A binder for this site on a bacterial PPC domain-containing protein had to solve a mixed chemical problem. Aromatic and aliphatic side chains lay among acidic and basic ones, so covering nonpolar surface also meant accommodating charges. The binder was a nanobody, numbered here sequentially along its chain. All structures and statements about binding came from computer prediction, not measurement.

Target sequence: MYKKTKEGIIIGRIGYGEDLLTALLQVAKKENITLAKVEAIGALQRATIFYYHQDIKKYESVRFHEPMEIISLLGNISIKDGEPMVHAHVSLGNSKGELFGGHLASESIVFACEFMIFPLSGVSLERRLDDKTGLFLWDIK

Starting nanobody: QVQLVESGGGLVQVGGSLRLSCVVSGSDSSLPIMGWYRQAPGKRREMVADITSDGITKYAGSVKGRFTISRDNAKKTSYLQMNNVKPEDTGVYYCRLLLPDYYWGQGTQVTVSS

Modelled complex:
Amino acid sequence: MYKKTKEGIIIGRIGYGEDLLTALLQVAKKENITLAKVEAIGALQRATIFYYHQDIKKYESVRFHEPMEIISLLGNISIKDGEPMVHAHVSLGNSKGELFGGHLASESIVFACEFMIFPLSGVSLERRLDDKTGLFLWDIK
Amino acid sequence: QVQLVESGGGLVQVGGSLRLSCVVSGSDSSLPIMGWYRQAPGKRREMVADITSDGITKYAGSVKGRFTISRDNAKKTSYLQMNNVKPEDTGVYYCRLLLPDYYWGQGTQVTVSS
């Protein structure tokens, strides 16, 4: 559930039990977002993040089967292959205040989450495969 | 490279049933959430169903009670069982996979006729 400000900023909540990544993507699709900054705070019932092993160019998943605080979610929304993509990283805190971080993955299930999306205009960006990193990055020319 | 291949589309009569399959190849790792989306002519892609790796499902309100998503993790396959289909179910059905990159299949046409 979300509202738009007069400036076009989207503010809202992700529902209890929803997948955080999927829910943000659904907002982006509904609002026809092609470029934006995204941020959020809250808590997850369970979390999945990725770490990119640069030497072998592969992601490894890390799962937390316990409640986690969302200390920060920072990311962007841009177009990949004609569809919006949410690229976000998170910092997560456990019950002892230990911090873990990585690339937000699906199967990160919300307990409570408040988000803001800041659409940007005047620039068009797409993601292209970058051979040096093996990642789909903004094609800035 | 990761590929998603849908199958099982076709012509189906109103009130009938159809089963769609999506096979994922080119990934070594266990797959996270898998989904089915659809697109009617002139409309945007819409979510139909999602299923987590441990079997938790979510459905669009328009298909709840009529469609069932399932998955076979060993075969890296998801299924969409479509029952009691309606004319508004006509469209191209895409499977979707959210790894760090976003992957879509090429789609399979479902056409509901009276």

The starting nanobody reached the target with its three binding loops (CDR1, CDR2 and CDR3) and a few framework residues. It served as the first lead, and each variant was made from and compared with the current lead.

## Variant 1: Thr52Trp

Thr52, in CDR2, rested against target Glu107. With tryptophan there, predicted affinity fell. No reliable pose emerged, perhaps because the large indole ring lacked room beside the glutamate.

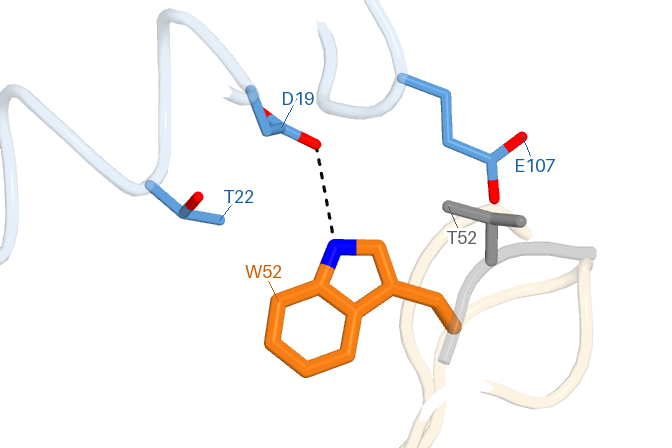
Thr52Trp near target Asp19, Thr22 and Glu107, with the old side chain gray, the new one orange and target residues blue. In every panel, a dashed line is a polar contact in that particular model; the discussion ignores those that don't recur across predictions.

## Variant 2: Ile33Val/Lys58Gly

Ile33, in CDR1, touched target Ser106 and made a backbone hydrogen bond to Glu107, while the binder's Lys58, in CDR2, formed a salt bridge with target Glu18. Shortening both lowered predicted affinity. The complex could not be modelled with confidence, and the cost of losing a methyl group could not be separated from that of losing a charge.

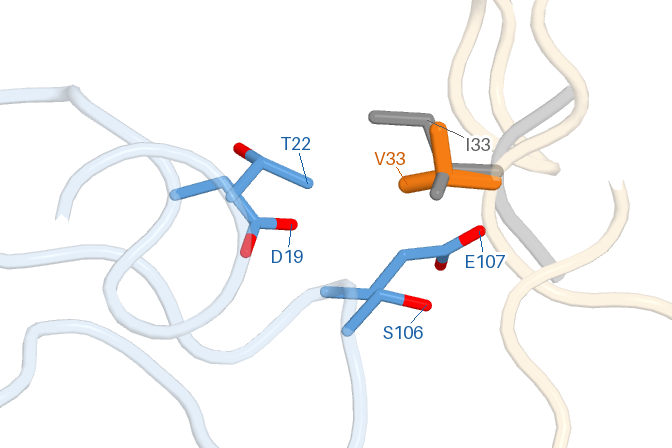
Ile33Val with target Asp19, Thr22, Ser106 and Glu107.

## Variant 3: Pro32Leu

Pro32, in CDR1, only grazed target Ser106 and Glu107. Predicted affinity rose sharply with leucine, and this variant became the current lead. Leu32 lay against target Thr48, Phe50 and Glu107, and nearby Ser29 and Ile33 gained contacts, although CDR3 lost a few. The longer nonpolar side chain probably covered surface that proline could not reach.

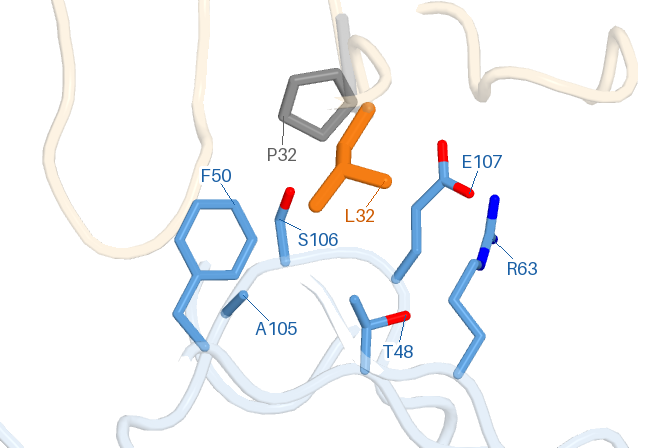
Pro32Leu with target Thr48, Phe50, Arg63, Ala105, Ser106 and Glu107.

## Variant 4: Ser29Val

Ser29, in CDR1, now touched the ring of target Phe50. Valine brought a large fall in predicted affinity. The nanobody adopted a different pose, in which Val29 had no consistent target contact. Although valine might seem suited to an aromatic neighbor, its branched shape may not have fitted the loop.

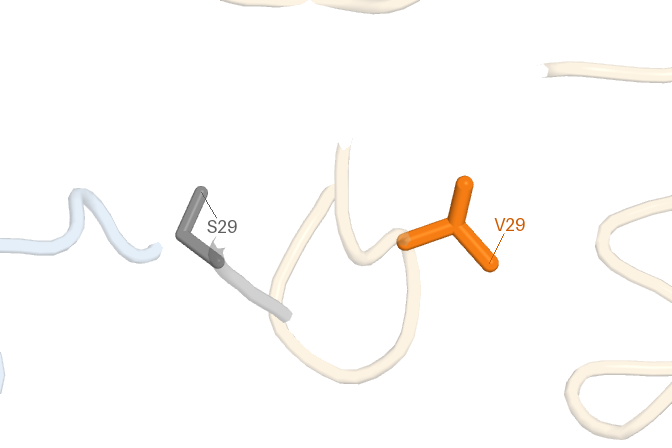
Ser29Val, with the earlier binder superimposed on the variant's pose and no target residue near enough to draw.

## Variant 5: Asp28Ala/Thr52Asn/Ser53Arg

Asp28, in CDR1, paired with target Lys58. In CDR2, Thr52 touched target Glu107, and Ser53 hydrogen-bonded to both Glu107 and Arg63. Predicted affinity fell steeply, and no dependable pose was found. Arginine may have been repelled by target Arg63 and Arg46, but any of the three replacements could have contributed.

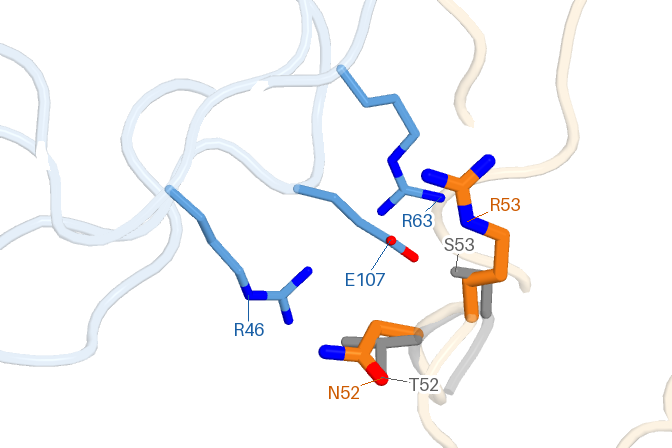
Ser53Arg and Thr52Asn, superimposed on the earlier design's pose, with target Arg46, Arg63 and Glu107.

## Variant 6: Asp101Leu

Asp101, in CDR3, lay against target Met85 and Lys80 and formed a salt bridge with the lysine. Replacing it caused a large drop in predicted affinity. Leu101 kept only the Met85 contact, which suggested that nonpolar packing could not substitute for the charge pair.

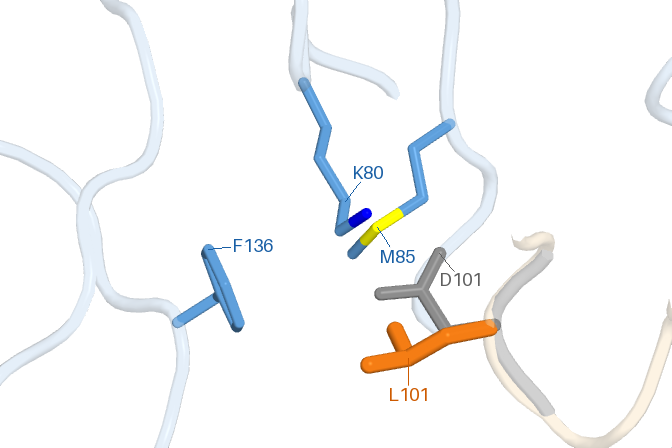
Asp101Leu with target Lys80, Met85 and Phe136.

## Variant 7: Ser29Ile

Isoleucine was next placed at CDR1 position 29, where serine touched target Phe50. Predicted affinity fell far below that of the current lead. As with valine, the pose changed and the new residue found no steady partner. Both residues branch at the beta carbon, a shape this position apparently tolerated poorly.

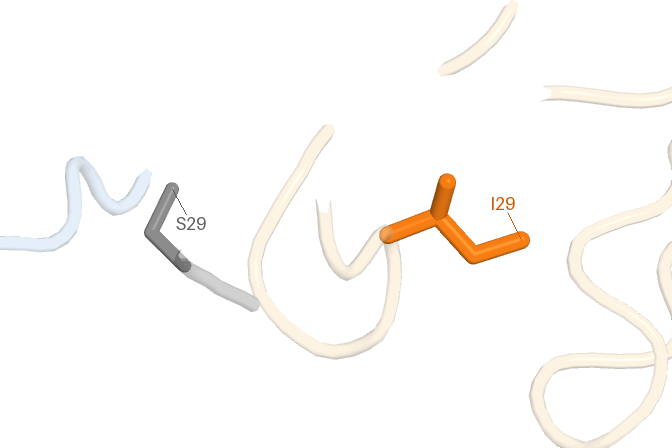
Ser29Ile, with the earlier binder superimposed on the variant's pose and no target residue near enough to draw.

## Variant 8: Ser30Asp/Pro100Ile/Tyr102Phe

Ser30, in CDR1, brushed target Ser61. In CDR3, Pro100 contacted target Phe50, His103 and Ala105, while Tyr102 lay against Pro84 and Met85 and hydrogen-bonded to the nearby target backbone. Predicted affinity rose, and all three replacements were carried forward.

Ile100 additionally reached target Tyr59. Phe102 gave up the tyrosine's side-chain hydrogen bonds but packed along target Lys80, Glu83, Pro84 and Met85, while Asp30 remained peripheral. Broader CDR3 packing was a plausible cause, though no replacement was tested alone.

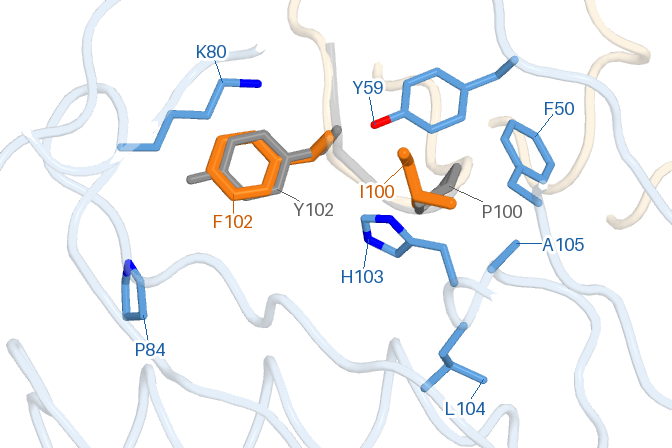
Tyr102Phe and Pro100Ile with target Phe50, Tyr59, Lys80, Pro84, His103, Leu104 and Ala105.

## Variant 9: Leu32Pro/Ile100Ala

Leu32 and Ile100 both touched target Phe50, with the former also reaching Thr48 and Glu107 and the latter Tyr59, His103 and Ala105. Together, the replacements sharply reduced predicted affinity. Pro32 lost target Thr48 and Phe50, and Ala100 fell short of Tyr59. Thinner coverage of this aromatic patch was the likely cause.

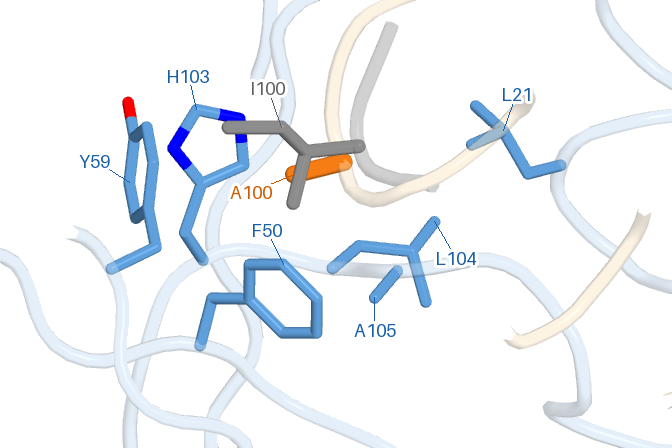
Ile100Ala with target Leu21, Phe50, Tyr59, His103, Leu104 and Ala105.

## Variant 10: Asp54Gln

Asp54, in CDR2, formed a salt bridge with target Arg46 but also sat near negatively charged Glu107. Predicted affinity was essentially unchanged, and the current lead stayed. Gln54 made no lasting contact, so the lost attraction may have been offset by relief from repulsion.

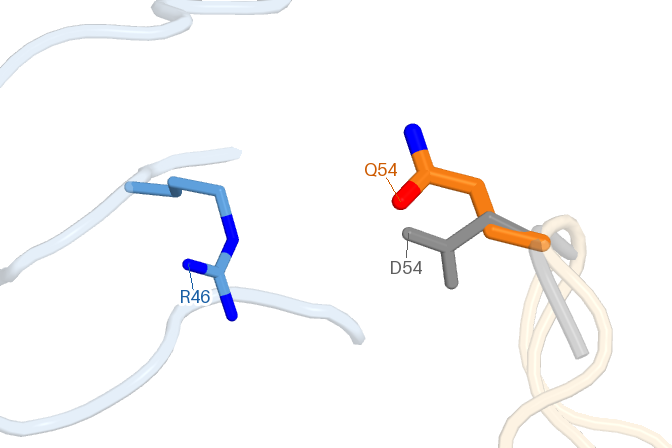
Asp54Gln with target Arg46.

## Variant 11: Asp54Glu/Leu98Phe/Leu99Phe

Asp54 paired with target Arg46. In CDR3, Leu98 nestled against target Leu21, Thr22 and Leu25, Leu99 touched Phe50, and both hydrogen-bonded through their backbones to Ser106. The combination lowered predicted affinity.

Glu54 hardly reached target Arg46. Both phenylalanines kept the leucines' contacts and Phe99 added target Tyr59, but the binder's Ile33 and Thr52 each lost a contact. The rings may have disturbed the fit, although the contacts gave no clear explanation.

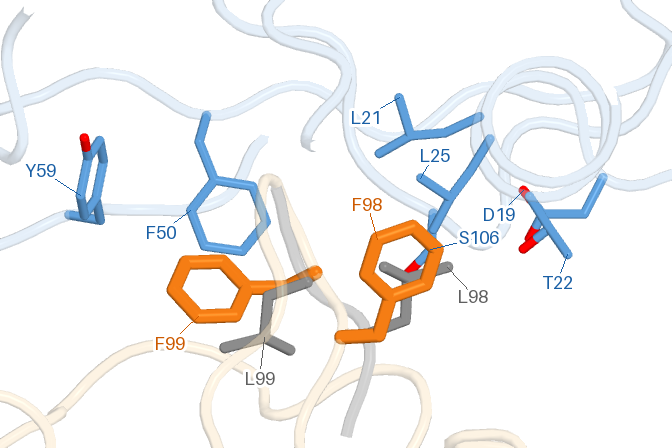
Leu98Phe and Leu99Phe with target Asp19, Leu21, Thr22, Leu25, Phe50, Tyr59 and Ser106.

## Variant 12: Thr52Asn/Ser53Asn/Asp101Lys

Thr52 and Ser53 met target Glu107, Ser53 also bonded to Arg63, and Asp101 paired with target Lys80. A steep fall in predicted affinity followed, with no trustworthy pose. Charge reversal beside the lysine was a likely liability, but the two asparagines may also have upset CDR2.

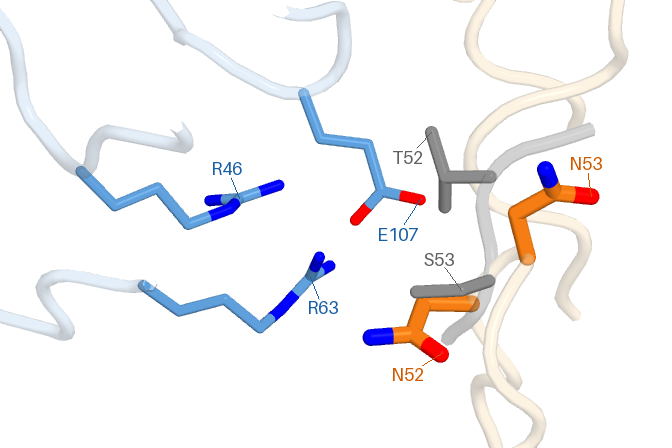
Ser53Asn and Thr52Asn with target Arg46, Arg63 and Glu107.

## Variant 13: Ile33Thr/Ile100Ala/Phe102Pro

Ile33 touched target Asp19, Ser106 and Glu107, Ile100 reached Phe50 and Tyr59, and Phe102 lay along Lys80 and Glu83 to Met85. Predicted affinity fell. Thr33 traded its packing for hydrogen bonds to target Glu107, Ala100 lost Tyr59, and Pro102 packed only against Met85. The new bonds apparently did not repay the combined loss of packing.

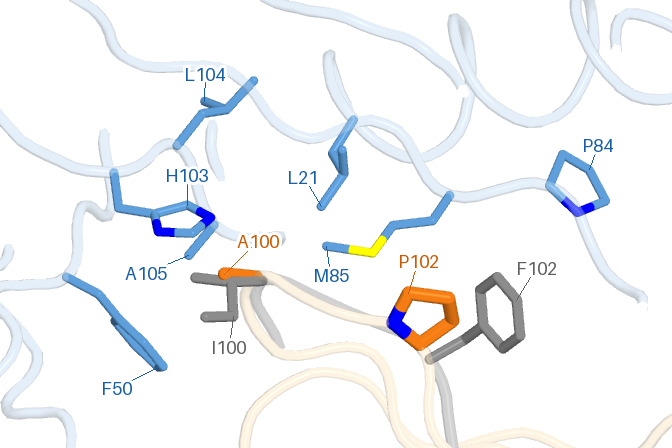
Ile100Ala and Phe102Pro with target Leu21, Phe50, Pro84, Met85, His103, Leu104 and Ala105.

## Variant 14: Thr52Ile/Asp101Lys

Thr52 rested on target Glu107, and Asp101 formed its salt bridge with target Lys80. This pair of replacements greatly lowered predicted affinity. Ile52 kept the threonine's contact, whereas Lys101 put a positive charge next to that of target Lys80. Repulsion seemed the likelier cause, consistent with the cost of merely removing the acid in variant 6.

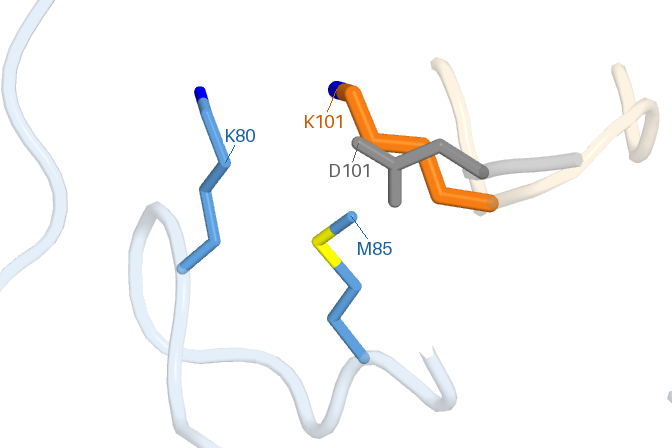
Asp101Lys with target Lys80 and Met85.

## Variant 15: Leu99Ile/Phe102Gln

Leu99 touched target Phe50 and shared a backbone hydrogen bond with Ser106, while Phe102 covered target Lys80, Glu83, Pro84 and Met85. Predicted affinity rose, and the variant became the current lead.

Ile99 preserved the leucine's interactions. Gln102 instead touched target Leu25 and hydrogen-bonded to the backbone of Pro84. Elsewhere, Asp30 gained a hydrogen bond to target Ser61, while Asp28 and Leu32 each lost a packing contact. The amide may have suited the target backbone, but the gain could not be assigned to either replacement.

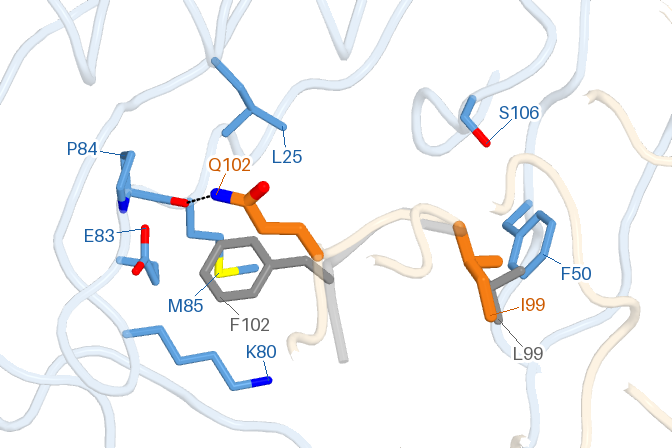
Phe102Gln and Leu99Ile with target Leu25, Phe50, Lys80, Glu83, Pro84, Met85 and Ser106.

## What the predictions favored

Variant 15 was the best design overall, with a confidently modelled interface and a predicted affinity far above that of the start. It carried Ser30Asp/Pro32Leu/Leu99Ile/Pro100Ile/Tyr102Gln.

Final nanobody: QVQLVESGGGLVQVGGSLRLSCVVSGSDSDLLIMGWYRQAPGKRREMVADITSDGITKYAGSVKGRFTISRDNAKKTSYLQMNNVKPEDTGVYYCRLLIIDQYWGQGTQVTVSS

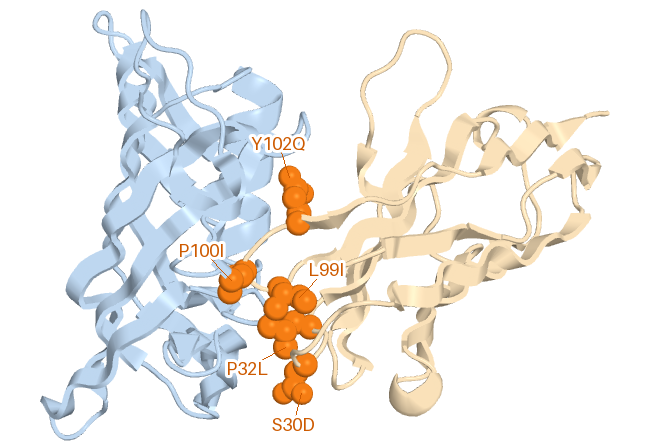
The final complex, with the target pale blue, the binder pale orange and side chains that differ from the start as orange spheres.

The predictions favored aliphatic side chains at binder positions 32, 99 and 100 around target Phe50 and Tyr59, with the clearest evidence for Leu32. Leu98 covered the target helix bearing Leu21 and Leu25, and the backbone at positions 98 and 99 bonded to target Ser106. An acid at position 101, facing target Lys80, appeared important, whereas the acid at position 54 was dispensable. Position 102 did not require a ring and accommodated a glutamine bonded to the target backbone.

Small hydroxyl-bearing residues were favored at positions 29 and 52 and, less certainly, at 53. The predictions argued against valine or isoleucine at 29, tryptophan at 52, and leucine or lysine at 101. On the weaker evidence of combined replacements, they also disfavored shrinking Ile33 or Ile100 and placing phenylalanines at 98 and 99.